Mutating a minibinder against a MoaD/ThiS family protein

The binder covers a patch of strands, loops and a short helix on a MoaD/ThiS family protein from Bacteroidota, where phenylalanines and methionines lie among serines and charged side chains. The binder has 80 residues and meets this surface with two helices and an N-terminal loop. However believable they seem, all structures and binding effects here are computed, not measured.

Target sequence: MKIQIRTFGPLTDHLTDTELEYSGEPTIAALRRFLLEQYPAIKPVYFRMALGSRMADDGEEIMDGDEVSLMPPFSGG

Starting binder sequence: NSGYYSARDIKFMLEVLRNFVDDVKNGKKKMTKQDVEDDDFRIAALEAHAGLLSKKENKEVKKLKKEYLKLKKEYLKKLQ

In silico complex, binder last:
């Protein structure tokens, strides 16, 4: 499936907005693991994920053409 | 460094807050502890970066903050 990835804040130093070809399990949790494996440089930056403009839980399903935003946590300033 | 959050980032955070408040008010979503943590931060970020928003957008942030705080108060009461 094709997923539109958007990155925010410090993540933009390591991964810019891109279209991802994804064939793994159709969940936010599995997509997170895939992204961390594919782009190891983002591992130090913990992030939450949004589907469209709504925050998504780890078990939420993703579908072909979904837009997923990688949003750093509010752990810092 | 002030360059980490662009106007695009801040405007997206405003959109996320708007959708969250609307969804909770309309019964489409129930507020959770994680939502409180996310939205407390998001509001702080919106206020800290008010210079990246228009006057109209900043008025919306103030309105959404008021609505959010009412929803948060109701949520916290239910935990007692």
């Amino acid at each position: 499936m094709k997923i539109q990835i958007r990155t925010f804040g410090p993540l933009t130093d390591h991964l810019t907005d891109t279209e991802l070809e994804y064939s793994g399990e159709p969940t936010i949790a599995a997509l997170r693991r895939f992204l961390l494996e594919q782009y190891p440089a983002i591992k130090p930056v913990y992030f939450r994920m949004a589907l469209g403009s709504r925050m998504a839980d780890d078990g939420e399903e993703i579908m072909d053409g979904d837009e997923v935003s990688l949003m750093p946590p509010f752990s810092g300033g | 460094n002030s360059g980490y959050y662009s106007a695009r980032d801040i405007k997206f955070m405003l959109e996320v807050l708007r959708n969250f408040v609307d969804d909770v008010k309309n019964g489409k979503k129930k507020m959770t502890k994680q939502d409180v943590e996310d939205d407390d931060f998001r509001i702080a970020a919106l206020e800290a970066h008010a210079g990246l928003l228009s006057k109209k957008e900043n008025k919306e942030v103030k309105k959404l903050k008021k609505e959010y705080l009412k929803l948060k108060k109701e949520y916290l009461k239910k935990l007692q």

Each mutant is made from the best design so far, the incumbent, and compared with it. The starting binder is the first incumbent, and all mutations are in the binder.

1. What happens when p.Asp9Asn/p.Phe12Arg makes the first helix more positive? Predicted affinity falls steeply. In the incumbent, binder Asp9 lies against target Phe8, while binder Phe12 nestles among target Phe8, Ser53, Ser69 and Met71. The mutant cannot be placed reliably. Burying a charge there is probably costly, though the change at position 9 may contribute.

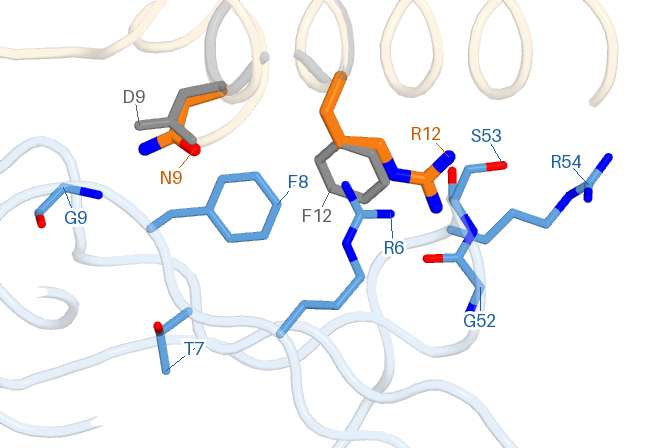
The mutant p.Asp9Asn/p.Phe12Arg is laid onto the incumbent's pose, with old side chains gray, new ones orange and target residues, including Arg6, Phe8 and Ser53, blue. Here and below, any dashes link polar atoms that lie close in one sampled model; the description keeps to bonds found in a majority of the models.

2. How does p.Tyr4Phe/p.Phe12Leu fare? It ranks worse, and its position on the target is uncertain. Binder Tyr4, in the loop, rests on target Pro10 and loses only its hydroxyl. Leucine keeps position 12 hydrophobic but lacks the flat ring that may suit target Phe8 and Met71. Either loss could matter.

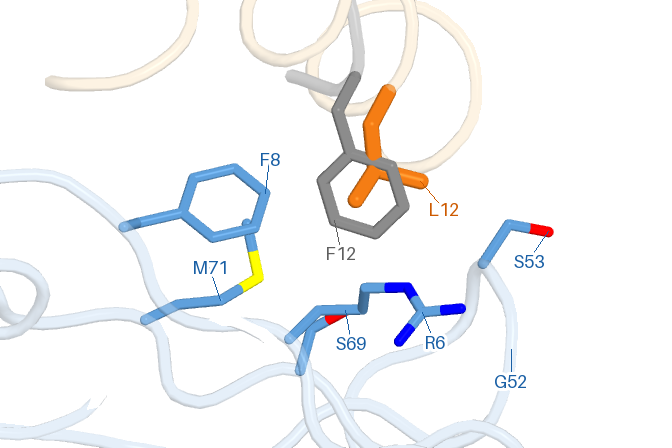
The mutation p.Phe12Leu is shown among target Phe8, Ser53, Ser69 and Met71.

3. What if p.Arg8Val/p.Glu37Arg moves an arginine from the first helix to the second? The calculation strongly disfavors it and finds no dependable pose. Binder Arg8, though close to the like-charged target Arg6, forms a salt bridge with target Asp17 and a hydrogen bond to the backbone of target Thr7. Valine's side chain can do neither. Binder Glu37 has no lasting target contact, so its share is unexplained.

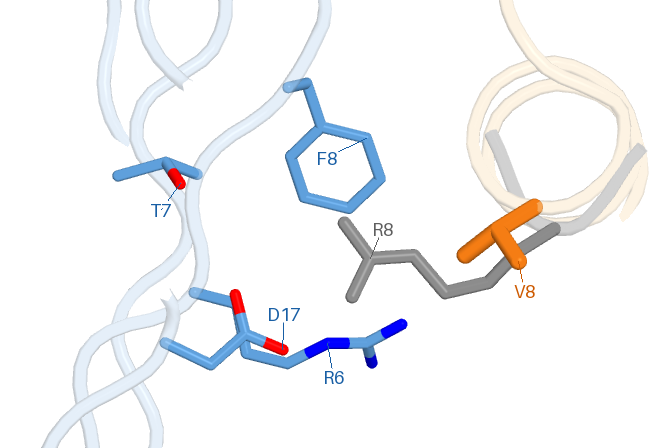
Overlaid on the incumbent's pose, p.Arg8Val appears beside target Arg6, Thr7 and Asp17.

4. What does the extra hydrophobicity of p.Asp9Ile/p.Asn19Ile do in the first helix? Predicted affinity is much lower, with no clear placement. Binder Asn19 hydrogen-bonds to target Ser53 and leans on target Arg54, and isoleucine cannot supply that bond. At position 9, a branched side chain might also crowd target Phe8.

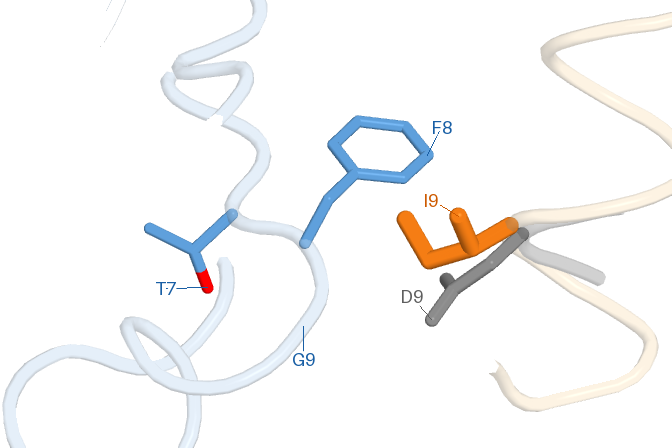
The mutation p.Asp9Ile is superimposed on the incumbent's pose near target Thr7, Phe8 and Gly9.

5. What comes of p.Phe12Ile/p.Glu15Asp, which shrinks two side chains in the first helix without changing charge? Predicted affinity falls, and the binding mode is unresolved. Both original residues touch target Ser53. Aspartate may be too short to reach it, and isoleucine may cover less of target Phe8 and Met71 than the ring does.

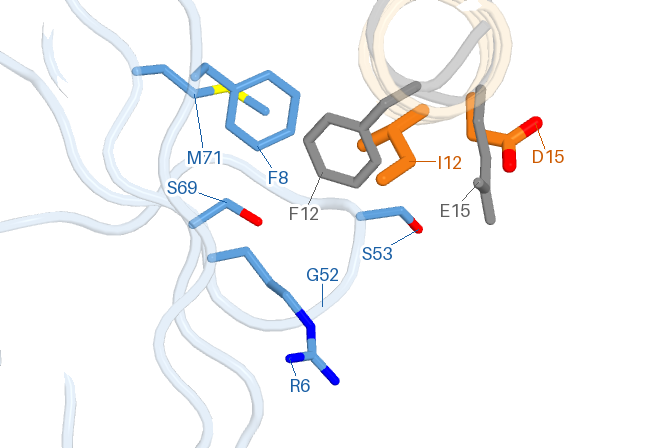
Target Phe8, Ser53 and Met71 are drawn with p.Phe12Ile/p.Glu15Asp.

6. Where does p.Tyr4Lys/p.Val16His land? It ranks far worse, without a trustworthy pose. Lysine removes the ring that covers target Pro10. Binder Val16, in the first helix, fits against target Ser53 and Met55, where a larger, more polar histidine is plausibly a poor match.

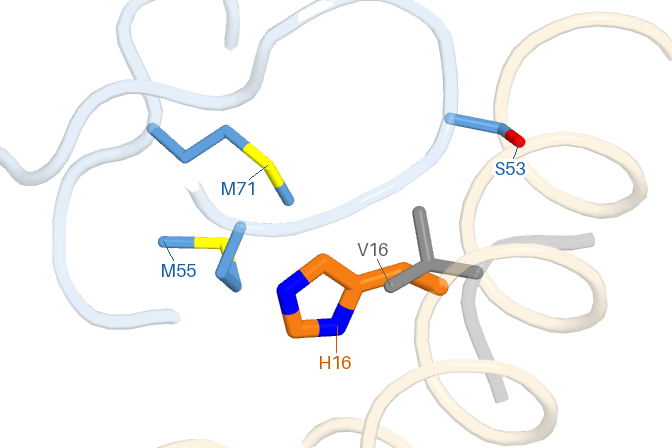
The mutation p.Val16His is seen with target Ser53, Met55 and Met71.

7. How are the two new acids of p.Phe12Asp/p.Asn19Asp received? The calculation heavily disfavors them and yields no convincing complex. Aspartate at 19 might pair with target Arg54, but at 12 it replaces a ring lying against target Phe8 and Met71. Stripping water from a carboxylate there would probably be expensive.

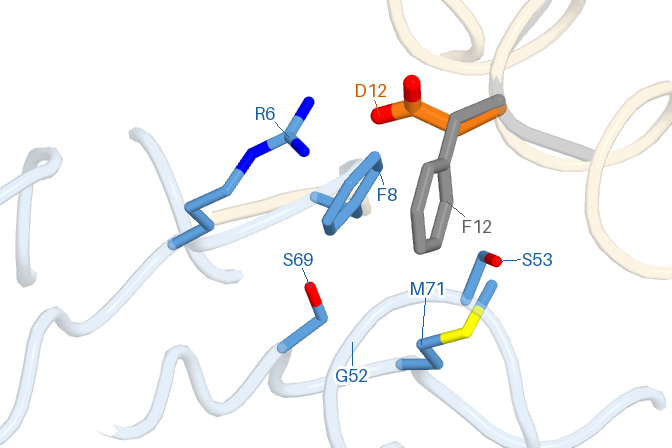
Laid onto the incumbent's pose, p.Phe12Asp is shown with target Phe8, Ser69 and Met71.

8. What is the effect of removing two opposite charges with p.Arg8Tyr/p.Asp39Ile? Predicted affinity is about unchanged, so the incumbent stays. Binder Tyr8 gives up arginine's links to target Thr7 and Asp17, but lies against target Arg6 and hydrogen-bonds to it, perhaps an even trade. Position 39, in the second helix, makes no persistent contact either way. Gains elsewhere, including a hydrogen bond from binder Tyr4 to target Asp13, bring no net advantage.

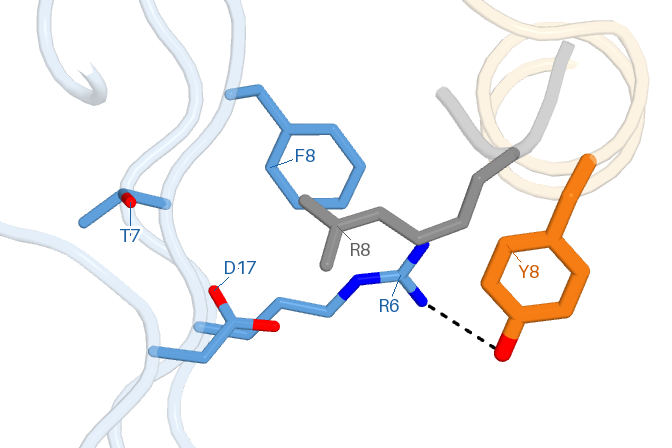
Target Arg6, Thr7 and Asp17 appear alongside p.Arg8Tyr.

9. What about redistributing bulk along the second helix with p.Glu37Trp/p.Phe41Val? The mutant ranks about level and is not kept. Tryptophan at 37, like glutamate, finds no steady partner. Valine at 41 still touches target Phe74, suggesting that this contact does not need a binder ring.

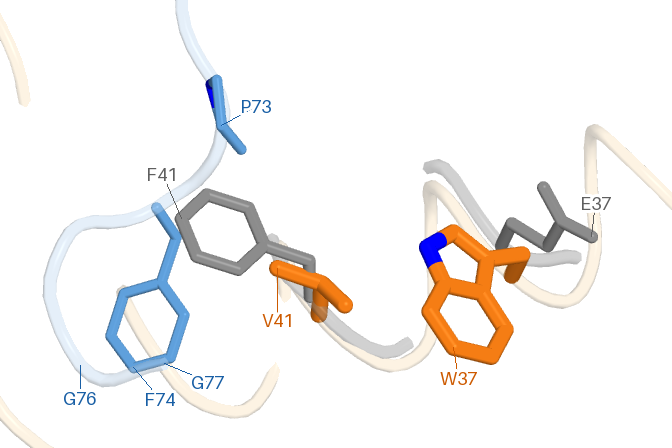
The pair p.Glu37Trp/p.Phe41Val is shown with target Pro73 and Phe74.

10. How does p.Phe12Ile/p.Asn19Gln compare? It ranks far worse, and no reliable pose emerges. The ring against target Phe8 is gone, and the longer amide may miss the hydrogen bond to target Ser53. The same isoleucine costs less alongside p.Glu15Asp, hinting that glutamine adds to the damage.

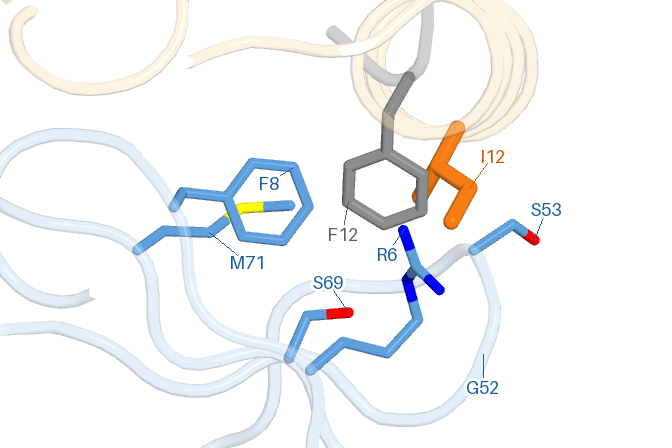
Target Phe8, Ser53, Ser69 and Met71 surround p.Phe12Ile.

11. What follows from p.Tyr4Arg/p.Ala45Gly, in the loop and second helix? Predicted affinity rises, and this mutant becomes the incumbent. Binder Arg4 leaves target Pro10 for Gly9 and forms a salt bridge with target Asp13. Binder Gly45 grazes target Phe74 and Gly76, where alanine has no steady contact. Binder Ile10 now reaches target Phe74, and binder Met13 meets target Phe8 and Met71. Losing a methyl may let the helices settle closer, but neither mutation is tested alone.

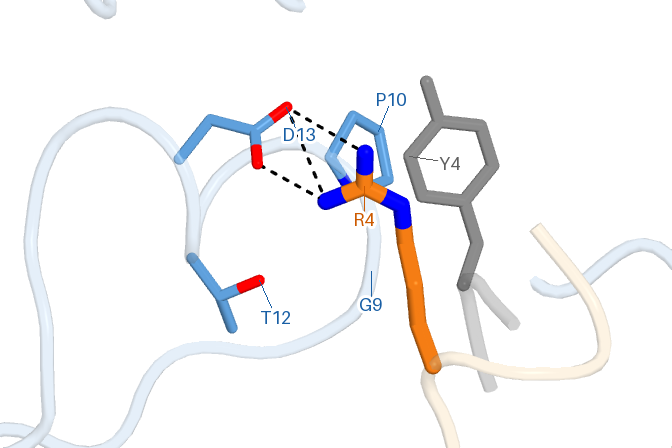
The mutation p.Tyr4Arg is drawn beside target Gly9, Pro10 and Asp13.

12. What does p.Glu15Pro/p.Val16Ile do to this new incumbent? Predicted affinity is lower. Binder Glu15 hydrogen-bonds to target Ser53, which proline only brushes, and proline may also distort the helix. Binder Ile16 keeps valine's contacts and adds target Arg54, but the distant salt bridge from binder Arg4 to target Asp13 disappears.

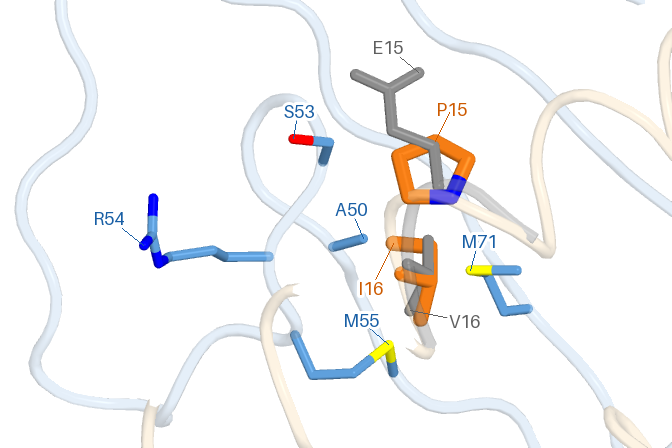
The pair p.Glu15Pro/p.Val16Ile appears with target Ser53, Arg54 and Met55.

13. How does the calculation treat p.Tyr5Arg/p.Asn19Trp? It strongly disfavors the mutant and leaves its placement in doubt. In the incumbent's loop, Tyr5 lies against target Phe8, Gly9 and Phe74, nonpolar company that may suit a ring better than a charge. Tryptophan may be too bulky for asparagine's place beside target Ser53.

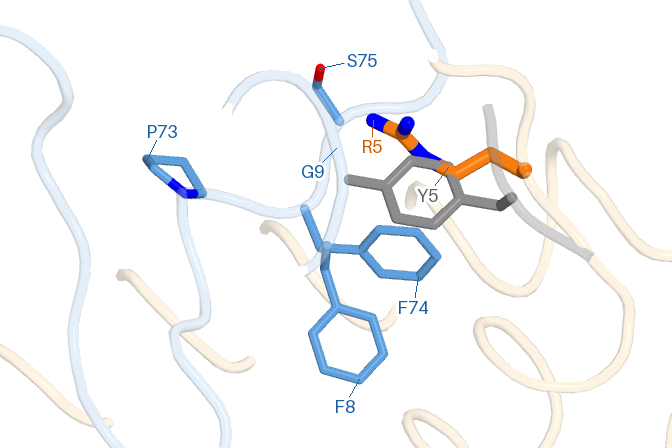
The mutation p.Tyr5Arg is overlaid on the incumbent's pose near target Phe8, Gly9 and Phe74.

14. What is the result of the two aliphatic replacements in p.Met13Leu/p.Gly45Ile? Predicted affinity falls sharply. Flexible binder Met13, in the first helix, reaches target Phe8, Met71 and Phe74, whereas leucine only skims Met71. Binder Ile45 presses on target Phe74, but binder Ile10 loses that ring and binder Arg4 loses its salt bridge. Bulk at 45 may prop the proteins apart, leucine may fit poorly, or both.

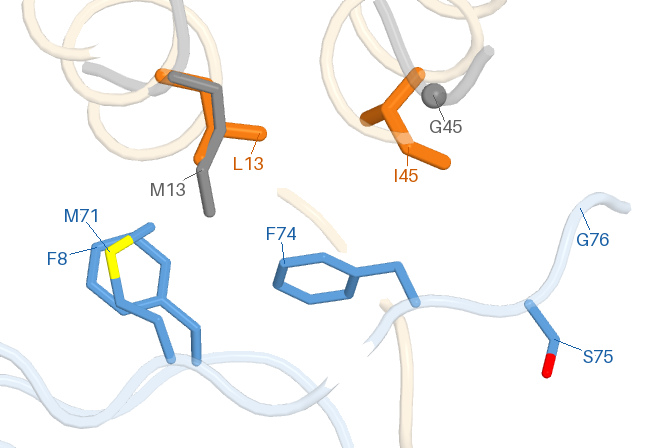
Target Phe8, Met71 and Phe74 are shown with p.Met13Leu/p.Gly45Ile.

15. What happens when two earlier mutations meet in p.Arg8Tyr/p.Val16His? The mutant ranks far worse and has no well-defined pose. Tyrosine removes a like charge near target Arg6 and seems tolerated in mutant 8. Suspicion therefore falls on histidine, which again replaces the compact valine against target Ser53 and Met55.

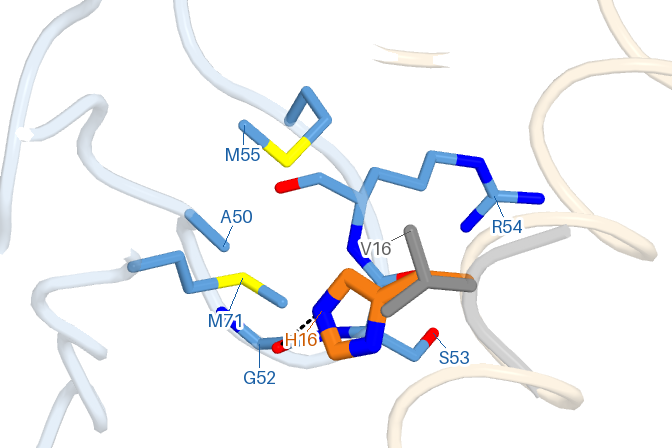
The mutation p.Val16His is viewed among target Ser53, Arg54, Met55 and Met71.

16. Which way does p.Tyr5Leu/p.Asn19Gln move the prediction? The mutant is disfavored by the calculation. Binder Leu5 keeps target Phe74 but loses Phe8 and Gly9. Binder Gln19 still lies against target Ser53 and Arg54, without asparagine's hydrogen bond. New bonds from binder Arg8 and Asp9 to the target backbone apparently do not compensate.

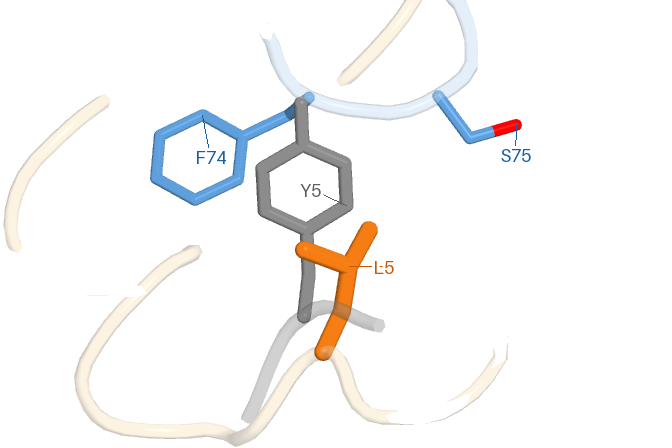
With the old binder laid onto the new pose, p.Tyr5Leu appears beside target Phe74 and Ser75.

17. What if p.Arg4Tyr/p.Phe41Asp restores one ring and swaps another for an acid? Predicted affinity is much higher, making this the incumbent. Binder Phe41 hardly reaches target Phe74, but Asp41 tucks against target Pro73 and Phe74, hydrogen-bonding to the backbone of target Phe74 and Ser75 and to the serine's side chain. A small carboxylate plausibly suits this loop's backbone amides. Binder Tyr4 covers target Gly9, Pro10 and Asp13, replacing the salt bridge with a hydrogen bond. The two contributions cannot be separated.

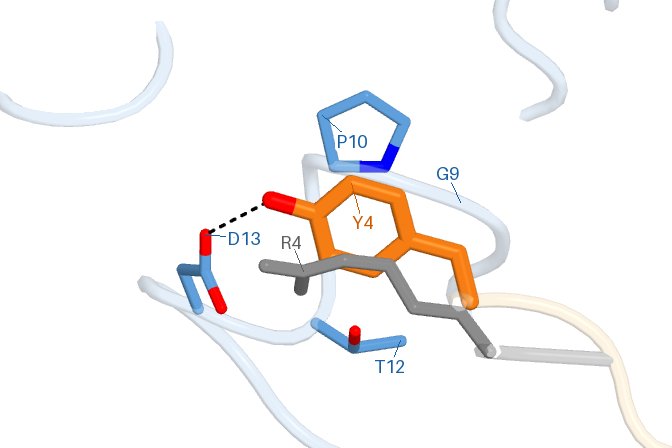
Target Gly9, Pro10 and Asp13 are drawn around p.Arg4Tyr.

18. And what of moving that acid to the first helix with p.Asn19Glu/p.Asp41Ile? The mutant ranks far worse. Binder Ile41 touches target Phe74 but makes none of aspartate's hydrogen bonds. Binder Glu19 stays against target Ser53 and Arg54 without bonding to the serine. Salt bridges from binder Asp9 to target Arg6 and from binder Asp23 to target Arg54 also vanish, so lost polar contacts probably explain the fall.

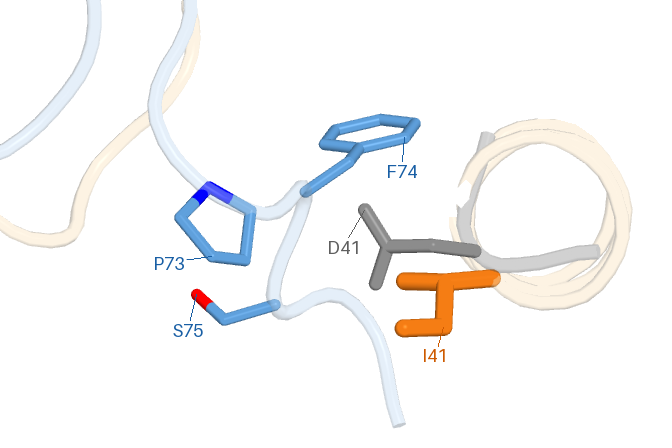
The mutation p.Asp41Ile is shown beside target Pro73, Phe74 and Ser75.

The best design overall is mutant 17, which ranks far better than the start and has a confidently predicted interface. With its Tyr4 restored, it differs from the start only by p.Phe41Asp/p.Ala45Gly.

Final binder sequence: NSGYYSARDIKFMLEVLRNFVDDVKNGKKKMTKQDVEDDDDRIAGLEAHAGLLSKKENKEVKKLKKEYLKLKKEYLKKLQ

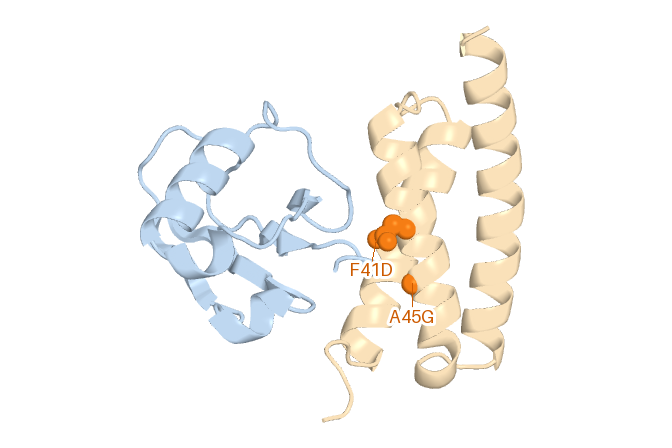
The whole final complex shows the target in pale blue and the binder in pale orange, with orange spheres marking p.Phe41Asp/p.Ala45Gly.

What, then, does this target want? The predictions favor a nonpolar center on the binder's first helix: aromatic Phe12 and flexible Met13 against target Phe8 and Met71, and compact binder Val16 against target Met55. In the binder's loop, they favor Tyr4 beside target Pro10 and Asp13, although arginine is accommodated, and Tyr5, which joins binder Ile10 on target Phe74.

Around that center, they favor short polar side chains: binder Asp41 bonding to the loop at target Phe74 and Ser75, accompanied by binder Gly45, and binder Asn19 bonding to target Ser53. Binder Asp9, Asp23 and Asp38 pair with target Arg6, Arg54 and Arg48, respectively. The predictions disfavor mutants that replace binder Phe12 or Asn19, or that put proline at 15, histidine at 16 or bulk at 45. Because the mutations come in pairs, each preference at a single position remains an inference.